Engineer: A loop phenylalanine stands out at this site on a GNAT family N-acetyltransferase from Paeniclostridium sordellii. The target sequence is: MIGDAFGFTEFIKDKKLLDIVLSGYLQDCILDSSFSKVAQMDDKVISFILGNAKKDKNRISNYDNPLNFNNNEIDLMISNEENTSQGCIQLFVVSRESIGLGVGKNLIKHLFDYMKSMDVKSLYLFTHPRCNYGFYDSQNFNRIDEKEVYFDSIGASLNIFLYRYNF

The starting design is a 79-residue minibinder: SLYRIIPFKMRRLPGLRIITFILQADDPDDDIEEIYDLDDVLEKAYEYLGDKADNIGDIKTRIKIDGYIAEVTFFIYLN

Predicted starting complex, target first:
């Protein structure tokens, strides 16, 4: 579900370890989010979005996950961006079954309405070349940075895109 | 070394650091419970704490074992 978001499946070959890492990452994203919305078809979750607005309290977290564990470059990118952005997309997953149904746009719309209600002027997200980053380009997000970043937890470098959306 | 210590995640809360490692035996036929050394894992956690490692008040530990993989979480309370 979220394994392709950060290239976990390319670097973690052991399926048992991969399941643990993905589950832990998802739990952290949920804990750090102030907004969630799911889309269902036939009683199955087919897509969801998680976001955070700084004004919507009590997501106090300076957490590191396996991709960001002691990573100064990611911390710097976030710190710089938080001078401009008051919100973020933590995780956005659209299943193959959802493609072509407009679900992704609908989830973004709900998140945007929420962010506006929290006085967010702009929001950010991280993604990478193996994700459908073209969706963000099509929705008037701007890619404002990209870096190849070494992640100690996986022993490899990943190319990371930073996007911003201005309301 | 018969296993590796993989840094997994860390949460920073006021007065508390929660650090989780995954231990993975090099041989999936090995029981990680019989080969790991908790002191080695804890020393790894101290490396990630930096200067705060000098101000530890209490540590609570949670360990989940599943064959060749273990999940070790330290709850490190700072003075």
């Amino acid at each position: 579900m979220i394994g392709d978001a950060f290239g976990f499946t390319e670097f973690i070959k052991d399926k048992k370890l991969l399941d643990i890492v993905l589950s832990g990452y998802l739990q952290d994203c949920i804990l750090d989010s102030s907004f969630s919305k799911v889309a269902q078809m036939d009683d199955k979750v087919i897509s969801f979005i998680l976001g955070n607005a700084k004004k919507d309290k009590n997501r106090i977290s300076n957490y590191d996950n396996p991709l960001n564990f002691n990573n100064n470059e990611i911390d710097l990118m976030i710190s710089n961006e938080e001078n401009t952005s008051q919100g973020c997309i933590q995780l956005f997953v659209v299943s193959r079954e959802s493609i072509g149904l407009g679900v992704g746009k609908n989830l973004i719309k709900h998140l945007f309405d929420y962010m506006k209600s929290m006085d967010v002027k702009s929001l950010y997200l991280f993604t990478h070349p193996r994700c459908n980053y073209g969706f963000y380009d099509s929705q008037n997000f701007n890619r404002i940075d990209e870096k190849e970043v070494y992640f100690d937890s996986i022993g490899a470098s990943l190319n990371i895109f930073l996007y911003r959306y201005n309301f | 070394s018969l296993y590796r210590i993989i840094p997994f995640k860390m949460r920073r809360l006021p007065g508390l650091r929660i650090i989780t490692f995954i231990l993975q035996a090099d041989d999936p036929d090995d029981d990680i419970e019989e080969i790991y050394d908790l002191d080695d894992v804890l020393e790894k956690a101290y490396e990630y704490l930096g200067d705060k490692a000098d101000n530890i008040g209490d540590i609570k530990t949670r360990i989940k074992i599943d064959g060749y993989i273990a999940e070790v979480t330290f709850f490190i309370y700072l003075n």

Analyst: That phenylalanine, target F69, lies against binder P7, M10 and Y48. The binder's first strand runs along the target's loops, while a target helix presents K16, L17 and I20. Every structure and every effect on binding here comes from computation, not experiment.

Engineer: What verdict would you give binder mutation D26N?

Analyst: Neutral; predicted binding is flat. Neither side chain keeps a contact with the target from this loop, so removing the charge seems to matter little. D26 stays.

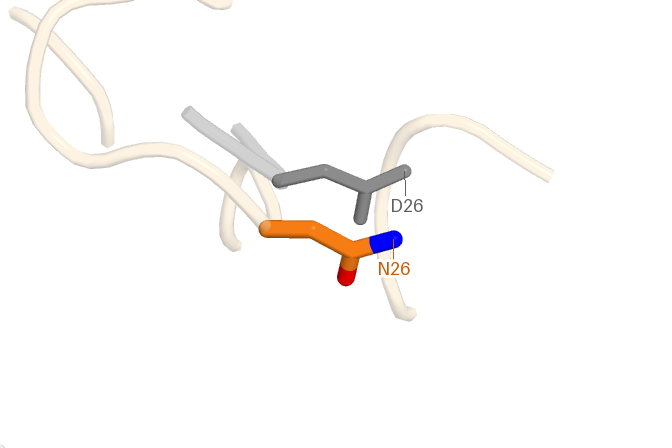
D26N, with no target residue near enough to draw; close-ups show the old side chain gray, the new one orange and target residues blue. Only one of the repeated predictions is pictured each time, with dashes for its possible hydrogen bonds; the text goes by what most predictions agree on, which may be fewer bonds.

Engineer: Is the R11T variant an improvement or a regression over the running best?

Analyst: A predicted improvement, and it is carried forward. In the first strand, arginine forms a salt bridge with target D32 and rests against target Y63. Threonine keeps only the Y63 contact, and binder Q24 loses its hydrogen bond to target D14. Those losses don't explain the gain, though threonine's liking for strands may help.

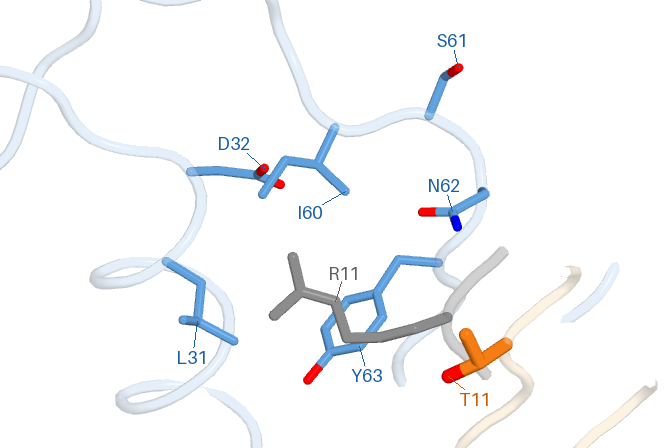
R11T with target residues including D32, N62 and Y63.

Engineer: How does Q24I affect binding strength?

Analyst: Predicted strength increases, making this the running best. The second-strand glutamine now only grazes target D14 and L17, whereas isoleucine sits against both. Binder I22 gains contact with target I20, although binder D66 and I69 lose some packing. A branched, nonpolar side chain probably suits the leucine better than an unpaired amide does.

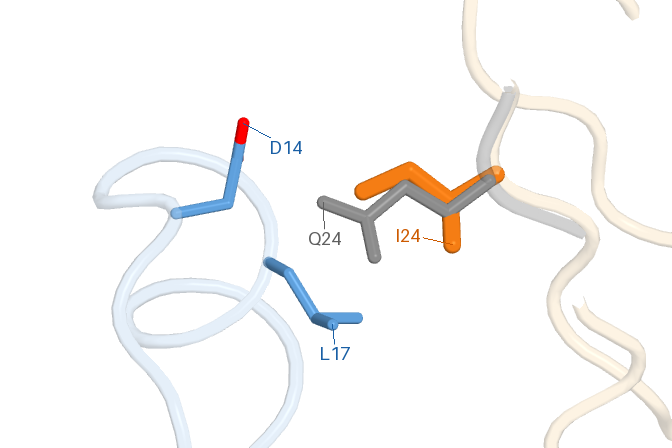
Q24I with target D14 and L17.

Engineer: What's the binding outcome of F8R?

Analyst: A large predicted reduction. The first-strand phenylalanine covers target I20, V21 and P66. Arginine instead hydrogen-bonds to the backbone of target G24 and pairs with target D28, while binder P7 loses its hydrogen bond to target S153. The new polar contacts apparently cannot repay uncovering a hydrophobic patch.

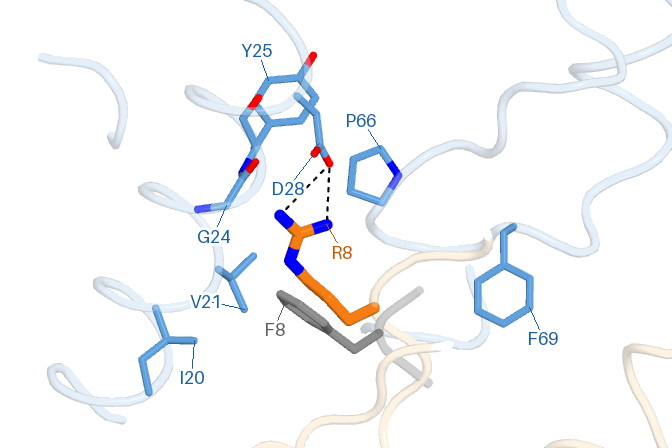
F8R with target residues including I20, V21, G24, D28 and P66.

Engineer: What is your verdict on P7N?

Analyst: Strongly unfavourable; predicted binding goes down. This first-strand proline nestles against target F69, D152 and S153, with a backbone hydrogen bond to the serine. With asparagine, the binder cannot be placed reliably. Proline's compact ring may both fit the spot and hold the backbone in shape.

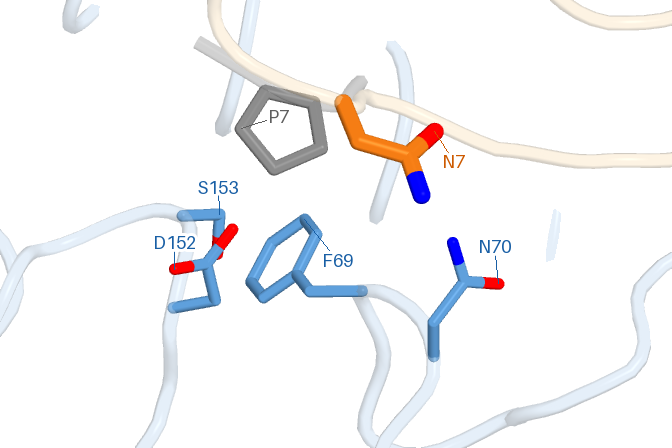
P7N with target F69, N70, D152 and S153.

Engineer: Does M10I improve on the running best or regress?

Analyst: It is a predicted regression. Methionine, also in the first strand, touches target D64, F69 and N70 and forms a backbone-to-backbone hydrogen bond with D64. Isoleucine retains only F69, and binder R12 loses a hydrogen bond to target N62. Branching close to the backbone may fit here less well than methionine's flexible reach.

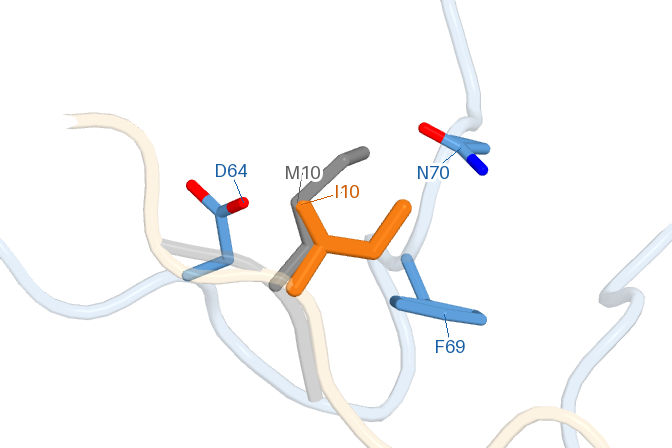
M10I with target D64, F69 and N70.

Engineer: What impact does R12F have on binding strength?

Analyst: Predicted strength decreases sharply. This first-strand arginine makes backbone hydrogen bonds with target N62 and a salt bridge with target D64. Phenylalanine merely brushes target Y63, and binder P7 and F8 shed contacts too. Losing the charge pair plausibly loosens the strand.

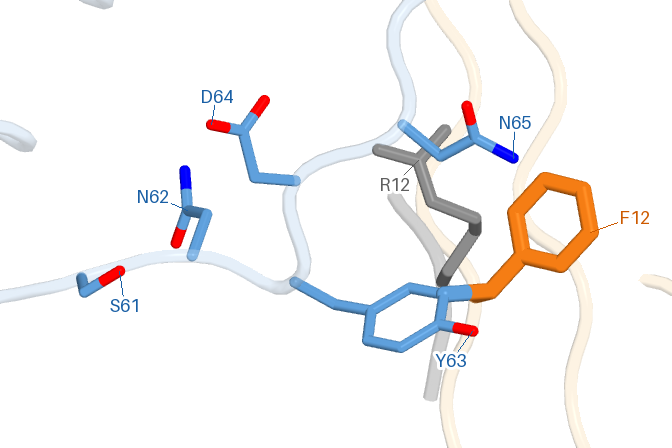
R12F with target residues including N62, Y63 and D64.

Engineer: What's the outcome for I24P?

Analyst: A steep reduction in predicted binding. Isoleucine's contacts with target D14 and L17 give way to an uncertain binding arrangement. Proline lacks a backbone NH and can disrupt a strand, so the problem may extend to the binder's fold.

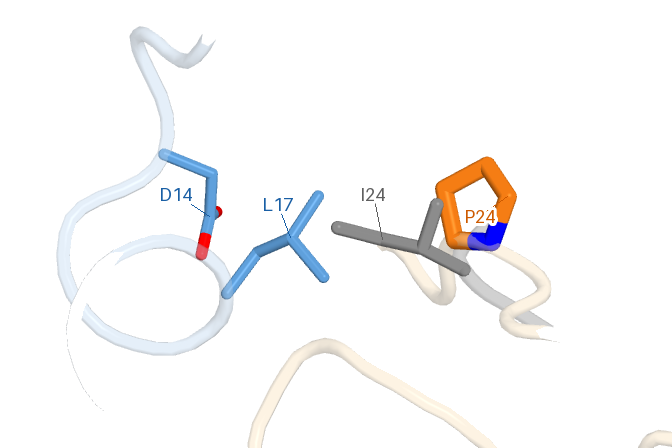
I24P, laid onto the earlier design's pose, with target D14 and L17.

Engineer: How would you judge R12D?

Analyst: Very unfavourable; predicted binding drops, and no dependable placement emerges. Aspartate puts a negative charge where arginine pairs with target D64. Together with the phenylalanine variant, this suggests the position needs a long, positive side chain.

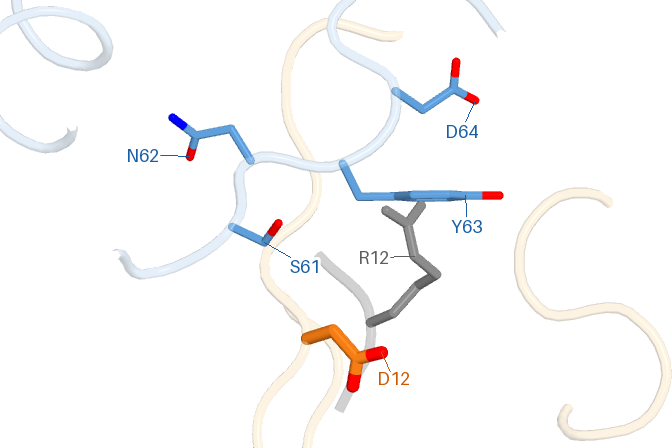
R12D with target S61, N62, Y63 and D64.

Engineer: Is I69G an improvement or a regression?

Analyst: A major predicted regression. Binder I69, in the fourth strand, leans on target K16 and I20. With glycine, the modelled complex becomes uncertain. Removing the side chain probably leaves a gap against the helix and makes the strand more flexible.

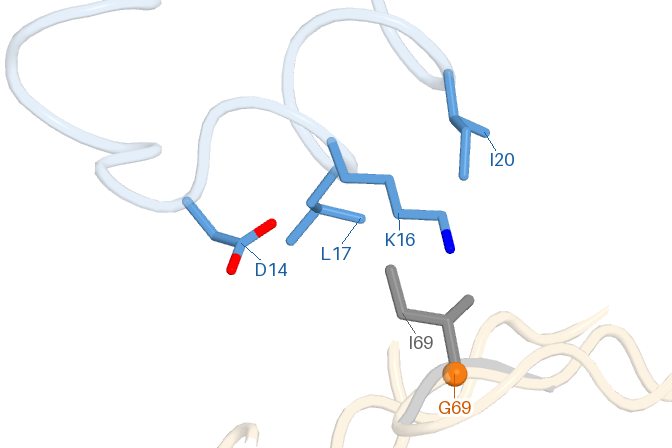
I69G, laid onto the earlier design's pose, with target D14, K16, L17 and I20.

Engineer: What does K9S do to binding strength?

Analyst: Predicted strength increases, and this becomes the running best. The first-strand lysine pairs with target D28 in the starting design, but by now only contacts target Y63, as serine does. Binder F8 gains contact with target G24, and binder I19 with target F69. Meanwhile, binder P7 loses its hydrogen bond to target S153, and M10 its packing against target D64. The smaller residue may let its neighbours settle differently.

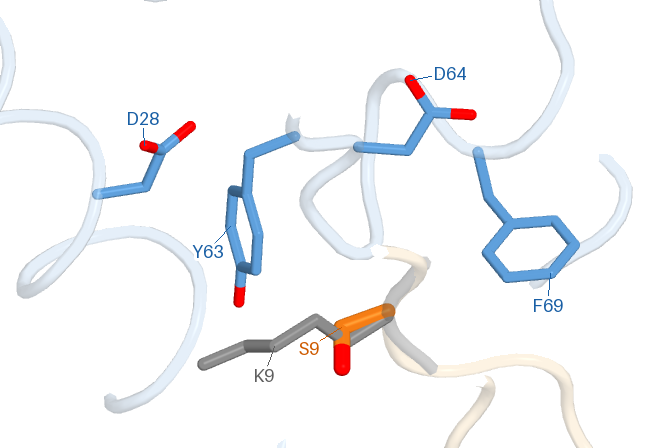
K9S with target D28, Y63, D64 and F69.

Engineer: What's the binding outcome of Y48M?

Analyst: A large predicted reduction. From the binder's first helix, tyrosine lies against target F69, N70 and D152 and hydrogen-bonds to that aspartate. The methionine variant has no trustworthy bound position. It lacks both ring and hydroxyl, so either loss could be responsible.

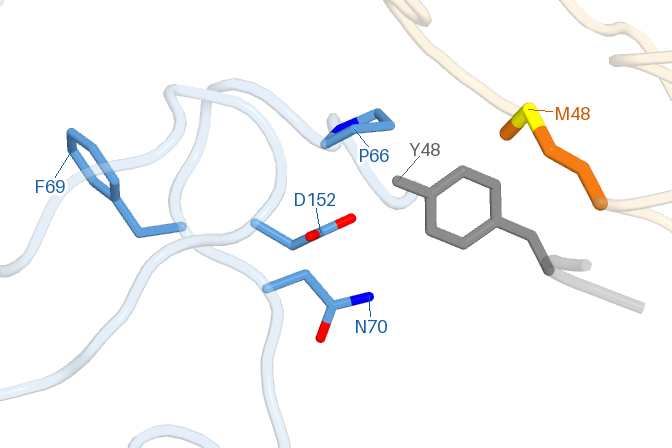
Y48M with target P66, F69, N70 and D152.

Engineer: What verdict does L16G get?

Analyst: Neutral; predicted binding holds level, and the leucine stays. Neither residue at this second-strand position has lasting contact with the target, which may explain the tolerance. That says little about folding stability.

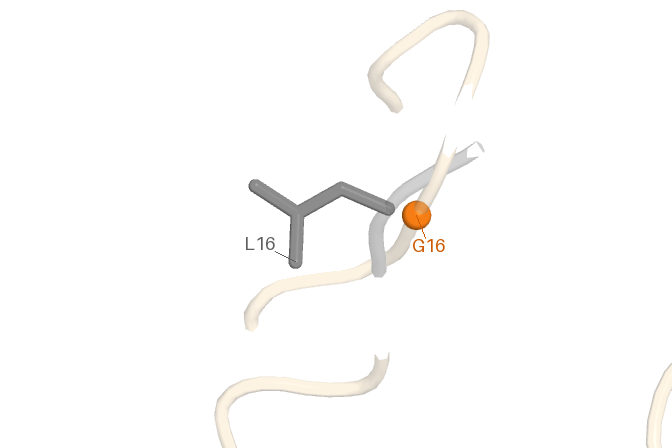
L16G, with no target residue near enough to draw.

Engineer: Is K64E a step up or down from the running best?

Analyst: Neither; it is predicted to perform on par and is not kept. This third-strand position engages the target with neither charge, so the reversal seems to go unnoticed.

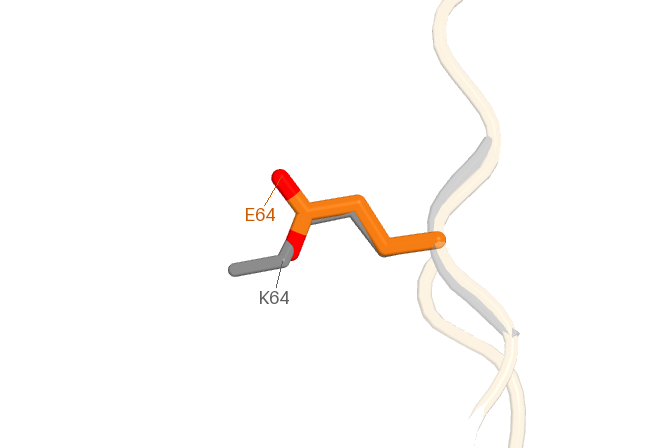
K64E, with no target residue near enough to draw.

Engineer: How does Y68L affect binding strength?

Analyst: Predicted strength falls heavily. The binder's loop tyrosine hydrogen-bonds to target D14 and rests against D14 and K16. With leucine, the prediction settles on no convincing complex. Leucine offers neither a hydroxyl for the aspartate nor a flat face for the lysine's chain, which may explain it.

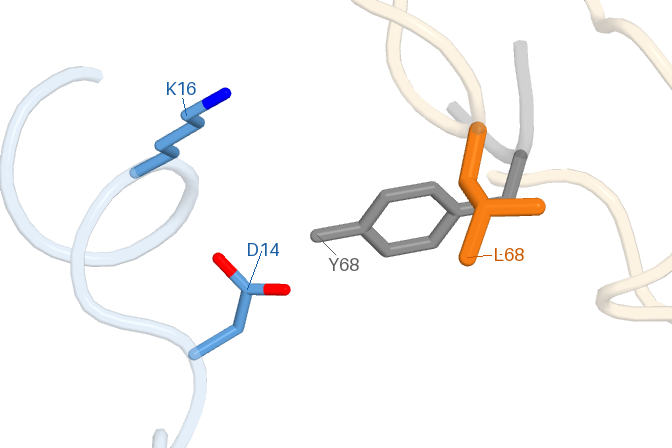
Y68L with target D14 and K16.

Engineer: Which design is best overall?

Analyst: The one carrying R11T, Q24I and K9S, with a confidently modelled interface and far better predicted binding than the start: SLYRIIPFSMTRLPGLRIITFILIADDPDDDIEEIYDLDDVLEKAYEYLGDKADNIGDIKTRIKIDGYIAEVTFFIYLN

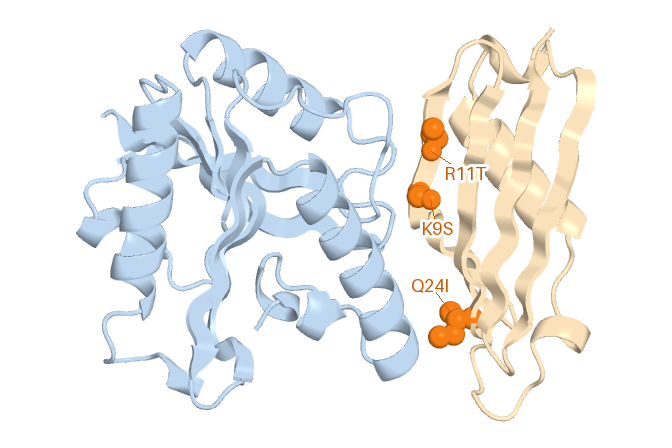
The final complex, with the target pale blue, the binder pale orange and side chains that differ from the start as orange spheres.

Engineer: So what does this target want from a binder?

Analyst: The predictions favour nonpolar cover for its helix: binder F8 over target I20 and nearby P66, I24 against target L17, and binder I69 against target K16 and I20. Around target F69, they favour proline at binder position 7 and flexible methionine at 10. Target aspartates suit specific partners: binder R12 for D64, Y48 for D152 and Y68 for D14.

Small polar residues are preferred at binder positions 9 and 11, so not every possible salt bridge is worth keeping, while 16, 26 and 64 tolerate the mutations tried. The predictions argue against arginine at 8, asparagine at 7, isoleucine at 10, losing the positive charge at 12, proline at 24, glycine at 69, and trading the tyrosine at 48 or 68 for an aliphatic side chain.